Nanobody design against a DUF3006 domain protein, one mutant at a time

The target is a DUF3006 domain-containing protein from Oscillospiraceae, and the sequence used here may be only one domain of it. DUF stands for "domain of unknown function", so there is no well-known biology to lean on.

Target sequence: MEYYAIDRIEGNYAVCEKDGETMVNISRALLPEGAGEGGVLRRLADGSFALDREEEERRRKEALELTDGLFDE

The binder is a nanobody, a single antibody domain that usually meets its target through three loops, CDR1, CDR2 and CDR3. Numbering runs straight along each chain as shown, not by an antibody scheme.

Starting nanobody: QVQLQESGGGLVQAGGSLRLSCAASGTIFDEYPYGWYRQAPGKEREFVAAIFTSGRTNYADSVKGRFTISRDNAKNTVYLQMNSLKPEDTAVYYCAVFTIDGEPDSEDDYWGQGTQVTVSS

Structure prediction before any mutation:
Amino acid sequence: MEYYAIDRIEGNYAVCEKDGETMVNISRALLPEGAGEGGVLRRLADGSFALDREEEERRRKEALELTDGLFDE
Amino acid sequence: QVQLQESGGGLVQAGGSLRLSCAASGTIFDEYPYGWYRQAPGKEREFVAAIFTSGRTNYADSVKGRFTISRDNAKNTVYLQMNSLKPEDTAVYYCAVFTIDGEPDSEDDYWGQGTQVTVSS
């Protein structure tokens, strides 16, 4: 599953991190309504993108668990 | 190499209509989303409309209800029907193809040369 995490919006592009490895620019023309910093996108078969709110929440939960472990130590 | 050629621009009175065409070559037309952008003098290029391979469309708020994007896969051509034109629509209109699945085509090498639309009051 390929995910694109939105780092920031710059003019006509969203700067995204693809699968945690590379930074890519995605045209705002291809983005769903409501896409912004912190959003996680999946590419659809028709060439557009959709927000994956479940993956956003999964990543948020994982980050919180890592932070709790660091502070408990 | 993909090549895009826009046509159909010109001078038109406010309230009038124009239909822009974008002929695509050098790629498999049916596999890609296409769109239109425009740039007025002294302004940044702005999004106008996009059409996806499913036939779904997306429009800038400033043109919704007045402009219609369409595609004819048999002719490898994308159209922009512009109705109820306003002087504010005056710009060079560019056709674009989105050939990378979210990967950077950050240099935007897949643009046409543009066609001028001038709307007089």

The site is mixed in character. The target's strands supply Y4, Y13, K18, M23, V24, N25, I26, S27, R43, L44, G47, S48 and F49, a short helix supplies R28, A29 and L30, and loops add N12, L31, A45 and D46. So there are greasy patches, some positive charge (K18, R28, R43) and a negative charge at D46.

Everything below, structures and outcomes alike, was computed by a prediction model rather than measured, and real binding may differ. The starting nanobody had no pose the model trusted, so at the outset there were no reliable contacts to reason from. Each mutant is compared with the current lead at that point.

1. The first mutant carried F98→K/D101→H/G102→A/S106→T, all in the binder's CDR3. It came out behind in the prediction, and the starting design stayed the current lead. Neither version had a trustworthy placement, so no contact can be said to have been lost. The largest change in character was at 98, where a greasy aromatic ring became a charged chain. That may have hurt, but four substitutions moved together and none can be singled out.

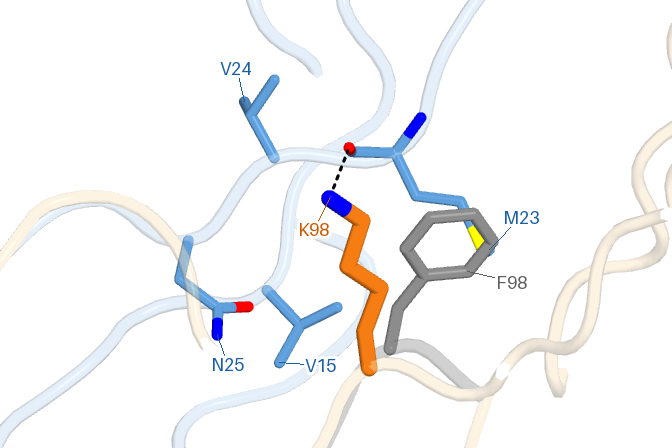
Close-up of F98→K with the old binder laid onto the new pose, old side chain in gray, new one in orange, and target residues V15, M23, V24 and N25 in blue. Each close-up shows one of several predicted models, with close polar atoms joined by dashes; a bond that most other predictions lack is treated as absent in the text.

2. Next came F52→L alone, in the binder's CDR2. In the prediction this mutant also came out behind, so the lead did not change. Because it was a single substitution, the drop belongs to it. Leucine is still greasy but smaller and not aromatic, so the likely inference is that position 52 gains from a ring. The model gave no dependable pose before or after, so contacts cannot confirm that.

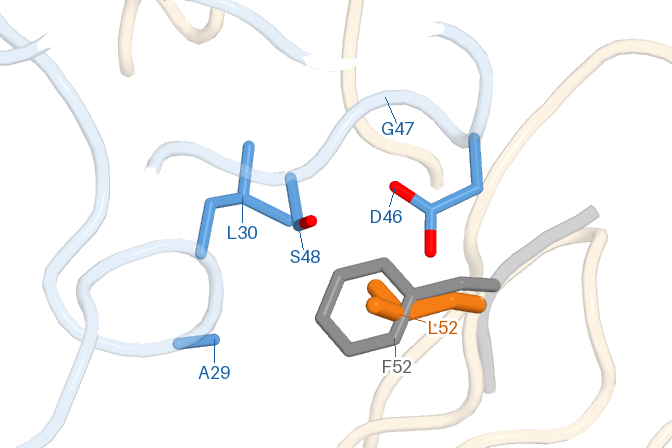
Close-up of F52→L, with target residues A29, L30, D46, G47 and S48.

3. S54→V/F98→N paired a CDR2 change with a CDR3 change. The prediction put the pair behind, and the current lead was kept. At 54 a small polar residue became greasy, while at 98 a greasy ring became a small polar side chain. Losing the ring may be the costlier half, though the pair was never split, and again neither version was placed with any certainty.

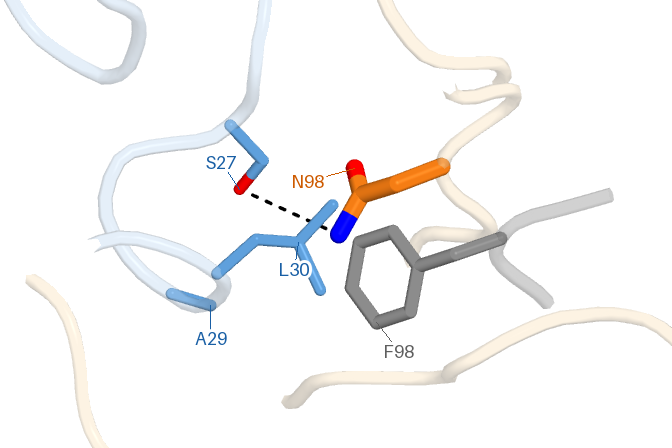
Close-up of F98→N, with target residues S27, A29 and L30.

4. This mutant combined P33→A in CDR1, F52→P and N58→K in CDR2, and G102→A in CDR3. Behind again in the prediction, it was dropped. F52→P removed the aromatic ring from a position where leucine alone had already lost ground, which makes it a reasonable suspect but not a proven one. N58→K added a long, positively charged chain, and with no reliable pose its role could not be read.

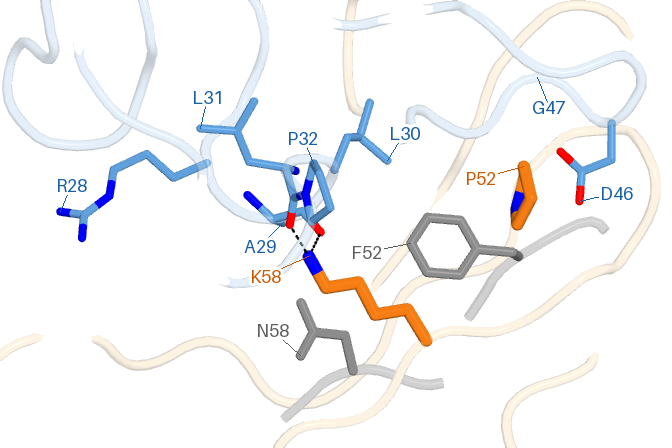
Close-up of F52→P and N58→K, with target residues R28, A29, L30, L31, P32, D46 and G47.

5. T53→Y was tested by itself in CDR2. It came out behind in the prediction, leaving the lead where it was. Tyrosine keeps a hydroxyl but is far larger than threonine, so bulk at 53 is the probable problem. That remains an inference, since the model was unsure of the pose with either residue.

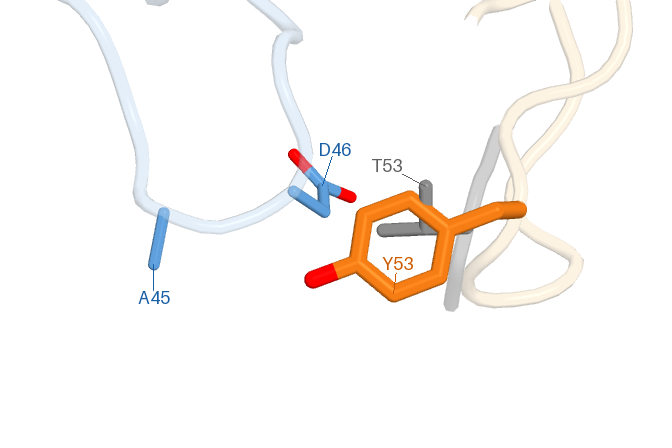
Close-up of T53→Y, with target residues A45 and D46.

6. S106→I/D108→M swapped two polar CDR3 residues for greasy ones. The mutant came out level with the current lead in the prediction, which was not enough to replace it. Removing the negative charge at 108 was therefore tolerated in this pairing, but no advantage appeared. There were no dependable contacts on either side to explain the tie.

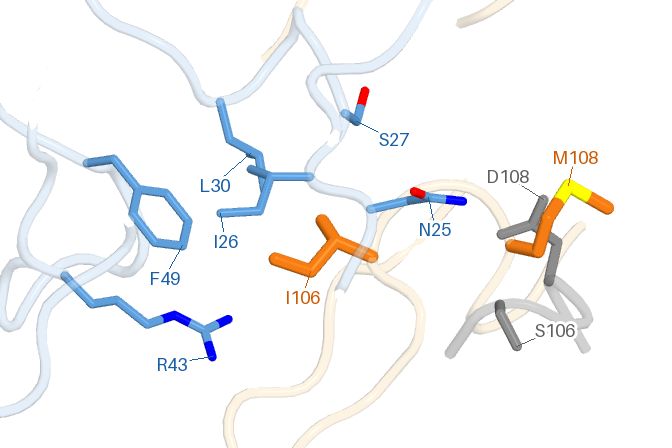
Close-up of S106→I and D108→M with the old binder laid onto the new pose, and target residues N25, I26, S27, L30, R43 and F49.

7. Here A50→M in CDR2 joined F98→V/D101→R/P104→V in CDR3. The prediction had this mutant behind, and it was set aside. D101→R reversed a charge, and F98→V traded a ring for a smaller greasy side chain. Since the target's site includes K18 and R43, a positive charge at 101 could plausibly be unwelcome, but the contacts were undefined and the four effects cannot be separated.

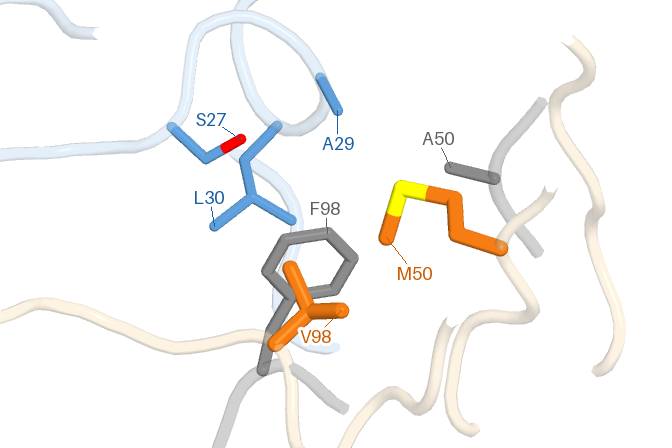
Close-up of F98→V and A50→M, with target residues S27, A29 and L30.

8. S54→R/F98→Y/G102→N/D108→Y spread one substitution in CDR2 and three in CDR3. It too came out behind in the prediction, and the lead held. F98→Y was mild, as it kept the ring and added a hydroxyl, while the others changed size or charge more sharply. Nothing in the poses, which were uncertain throughout, tells us which change mattered.

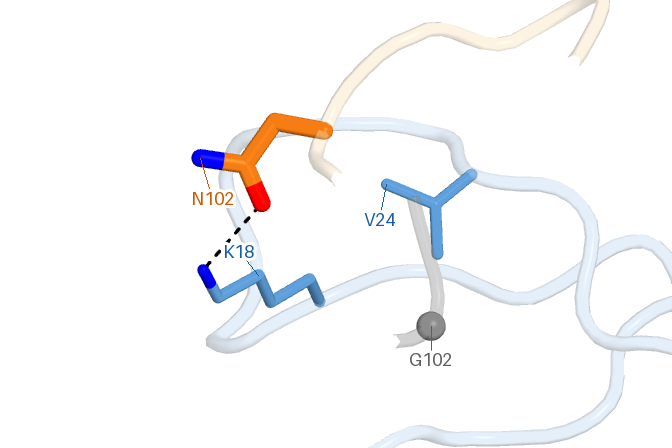
Close-up of G102→N with the old binder laid onto the new pose, and target residues K18 and V24.

9. P33→Y in CDR1, F52→Y and S54→R in CDR2, and F98→L in CDR3 were made together. In the prediction the mutant drew level with the current lead, so it was not carried forward. Unlike the lead, it did settle against the target. Y33 rested on L30 and G47 and hydrogen-bonded to R43 and to the backbone of G47. Y52 lay on L30 and S48 and bonded to the backbone of L30, R54 sat against D46, and L98 covered A29 and L30. Why so many modelled contacts brought no gain is not clear from the contacts themselves.

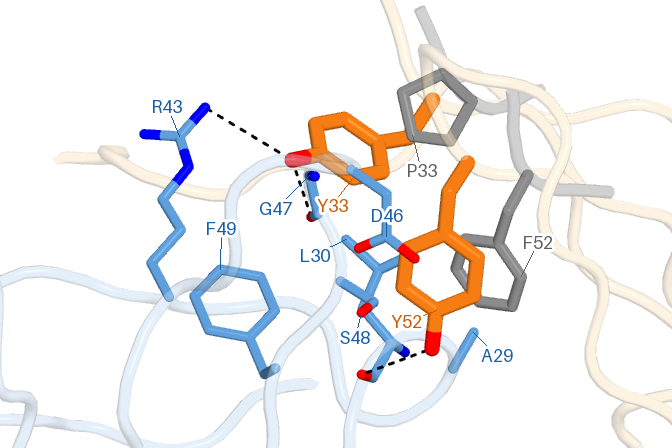
Close-up of F52→Y and P33→Y, with target residues A29, L30, R43, D46, G47, S48 and F49.

10. N58→K in CDR2 was combined with I100→P/G102→F/D108→Y in CDR3. This mutant came out ahead in the prediction and became the current lead, now with defined contacts. The K58 side chain hydrogen-bonded to the backbone of R28, A29 and L31. P100 sat against R43, and F102 covered Y13 and N25 while pairing backbone to backbone with N25. Y108 had no lasting contact. A long, charged lysine and a new aromatic ring plausibly helped, but the credit is shared. Both N58→K and D108→Y had already appeared in mutants that fell behind, so their company matters.

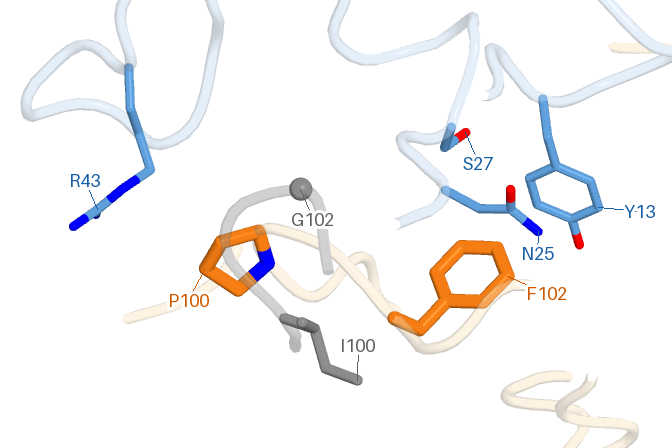
Close-up of G102→F and I100→P with the old binder laid onto the new pose, and target residues Y13, N25, S27 and R43.

11. K58→Y/P100→V altered two of the residues just gained. The result was far behind in the prediction, and the lead was retained. K58 had been bonding to the backbone of R28, A29 and L31, and P100 had been resting on R43. With both replaced, the model no longer placed the binder with confidence. Tyrosine lacks lysine's charge and flexible reach, which may explain part of the loss, though P100→V could share the blame.

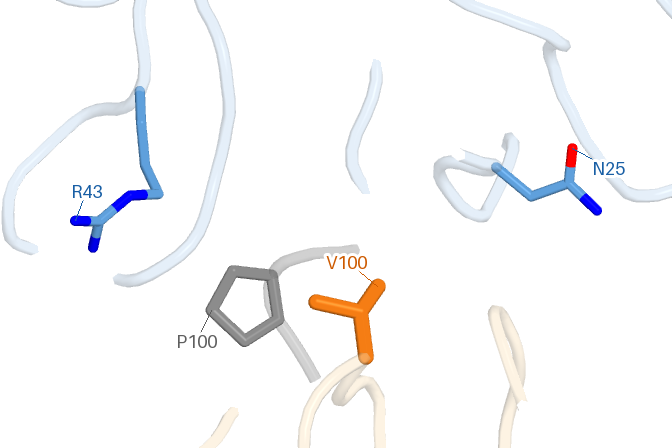
Close-up of P100→V, the mutant laid onto the earlier design's pose, with target residues N25 and R43.

12. T53→I in CDR2 went in with T99→E in CDR3. Together they came out ahead in the prediction, giving a new lead. On paper 53 lost something: the threonine side chain had bonded to the backbone of D46, and isoleucine cannot. The backbone pairing with D46 and the contact against it both survived. Residue 99 only grazed L30, before and after. The contacts do not account for the gain.

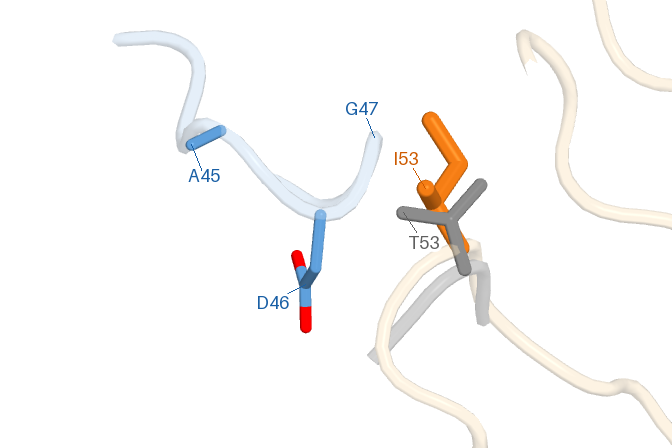
Close-up of T53→I, with target residues A45, D46 and G47.

13. K58→Y was tried again, this time with D101→G in CDR3. The mutant finished far behind in the prediction and was rejected. K58 had held the backbone of R28, A29 and L31 and touched A29. D101 had formed a salt bridge with K18, hydrogen-bonded to Y4 and lain against Y4 and V24. Glycine has no side chain to do any of that, and the confident pose disappeared. The two losses came together, so their shares are unknown.

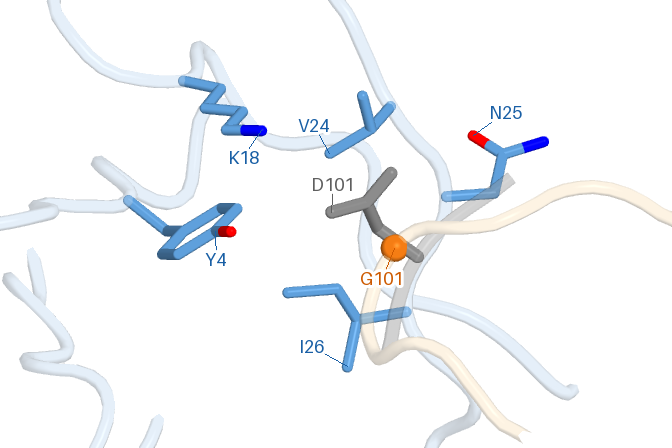
Close-up of D101→G, with target residues Y4, K18, V24, N25 and I26.

14. I53→F/R56→N in CDR2 and P100→A/D101→E in CDR3 made up the next mutant. Far behind in the prediction, it left the lead untouched, and its pose could not be trusted. The clearest chemical loss was at 56, where arginine had formed a salt bridge with the target's D46 and a hydrogen bond to S48. Asparagine carries no charge. D101→E preserved its charge, so it looks a less likely culprit, but the group was not taken apart.

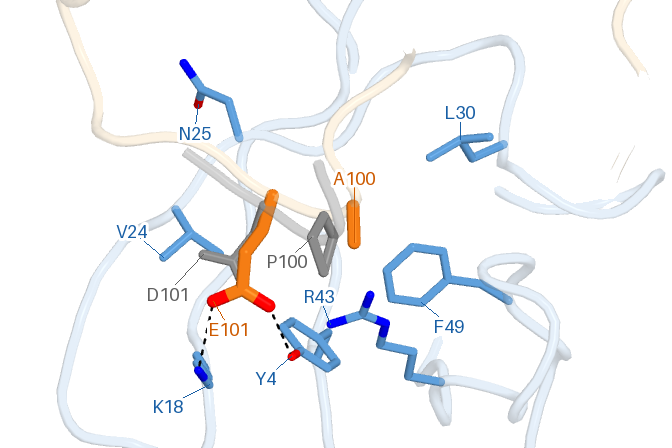
Close-up of D101→E and P100→A, with target residues Y4, K18, V24, N25, L30, R43 and F49.

15. P104→D stood alone in CDR3. In the prediction it was level with the current lead, so the lead was not replaced. Proline had rested on M23 and V24, whereas aspartate made only a faint contact with N25. Trading a greasy contact for a polar, charged residue cost nothing overall, which suggests that the proline was not essential.

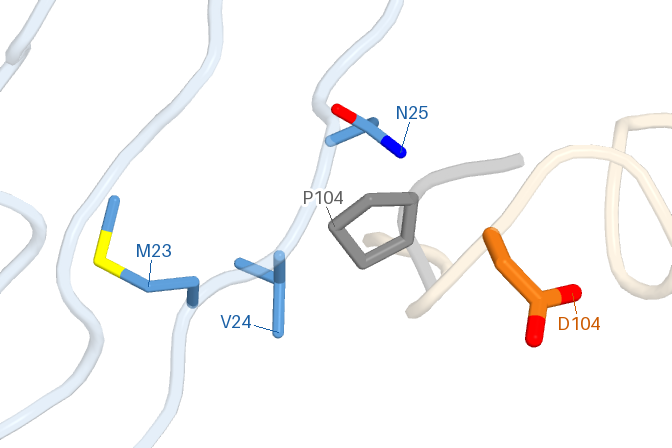
Close-up of P104→D, with target residues M23, V24 and N25.

16. D101→E/P104→D/E107→D/D109→A all fell in CDR3. The mutant came out ahead in the prediction and took over as the current lead. E101 kept the salt bridge with K18 and the hydrogen bond to Y4, despite sitting near the target's like-charged E2. D104 now paired backbone to backbone with M23 and lay against it. The backbones of D107, E103 and S106 each bonded to N25, and Y108 gained a hydrogen bond to N12. In return, F102 lost its contacts with Y13 and N25, and residue 109 stayed idle. The extra polar bonds may outweigh that loss, but no single substitution earns the credit.

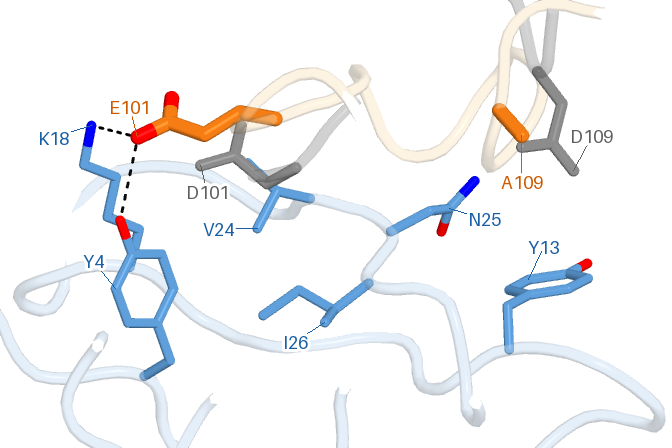
Close-up of D101→E and D109→A, with target residues Y4, Y13, K18, V24, N25 and I26.

17. I53→T restored the original CDR2 residue, on its own. It came out ahead in the prediction and became the new lead. The threonine side chain again hydrogen-bonded to the backbone of D46, while the backbone pairing and the contact with D46 continued. Elsewhere F52 reached G47, S54 touched D46 and F102 regained Y13, while bonds from Y37 to S27 and from the backbones of R45 and E103 to N12 and N25 were lost. A small side chain with a hydroxyl seems to suit this spot. The result also hints that T53→I was not what helped earlier, although the surrounding design had since changed.

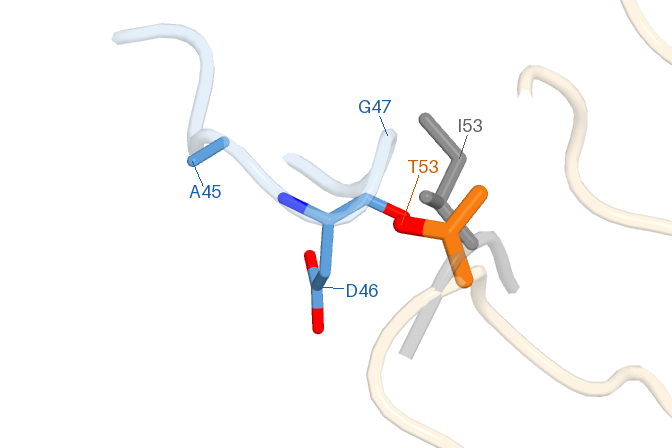
Close-up of I53→T, with target residues A45, D46 and G47.

18. P100→R/Y108→N changed two CDR3 positions. This mutant came out far behind in the prediction, so the lead stood. P100 had only skimmed I26, L30, R43 and F49. R100 lay against R43 but brought its positive charge close to both R43 and K18, where like charges repel. N108 lost Y108's hydrogen bond and contact with N12. Either change could have done the damage, and the pair does not say which.

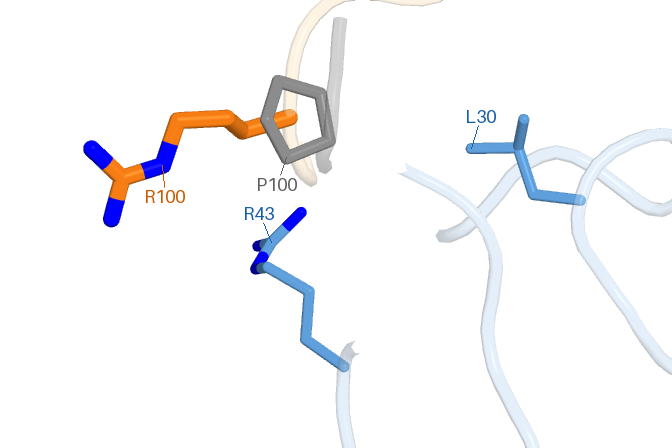
Close-up of P100→R, with target residues L30 and R43.

The best design overall was therefore the mutant from paragraph 17, which came out far ahead of the starting nanobody in the prediction, with a confident modelled interface.

Final nanobody: QVQLQESGGGLVQAGGSLRLSCAASGTIFDEYPYGWYRQAPGKEREFVAAIFTSGRTKYADSVKGRFTISRDNAKNTVYLQMNSLKPEDTAVYYCAVFEPEFEDDSDYAYWGQGTQVTVSS

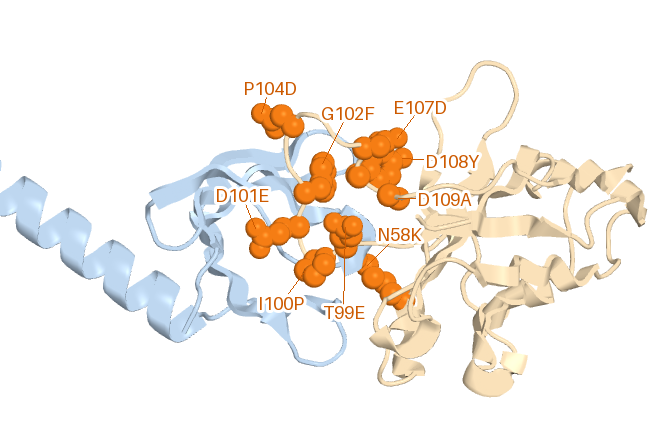
The whole final complex, with the target in pale blue, the binder in pale orange and the side chains that differ from the start as orange spheres.

What does this target want from a binder? The predictions favor a CDR2 that grips the target's helix and D46, and a CDR3 that reaches K18, N25 and N12.

In CDR2, they favor an aromatic residue at 52, where phenylalanine covers L30, D46, G47 and S48. Leucine alone fell behind, while tyrosine drew level within a group. At 53 they favor threonine, small and able to hydrogen-bond to D46's backbone. Tyrosine alone lost ground, and isoleucine was workable but was beaten by the return to threonine. Arginine at 56 answers D46's negative charge, though its one replacement was tested only within a group. Lysine at 58 holds the backbone of R28, A29 and L31. Both swaps to tyrosine fell far behind, each alongside another change.

In CDR3, a large greasy residue looks sensible at 98, where phenylalanine covers S27, A29 and L30. No replacement there moved ahead, but none was tested alone. Position 101 calls for a negative charge to meet K18, and both aspartate and glutamate can supply it. Phenylalanine at 102 contacts Y13, N25 and I26, and tyrosine at 108 meets N12. Proline at 100 touches little, yet each mutant that replaced it fell far behind, always with other changes. Position 104 is more forgiving, since proline and aspartate came out level when compared directly.

As for what to avoid, the predictions warn against added positive charge near K18 and R43, against bulk at 53, and against giving up the charged side chains at 58 and 101. They also counsel patience with groups: lysine at 58 and tyrosine at 108 appeared first in mutants that fell behind, and later in one that moved ahead.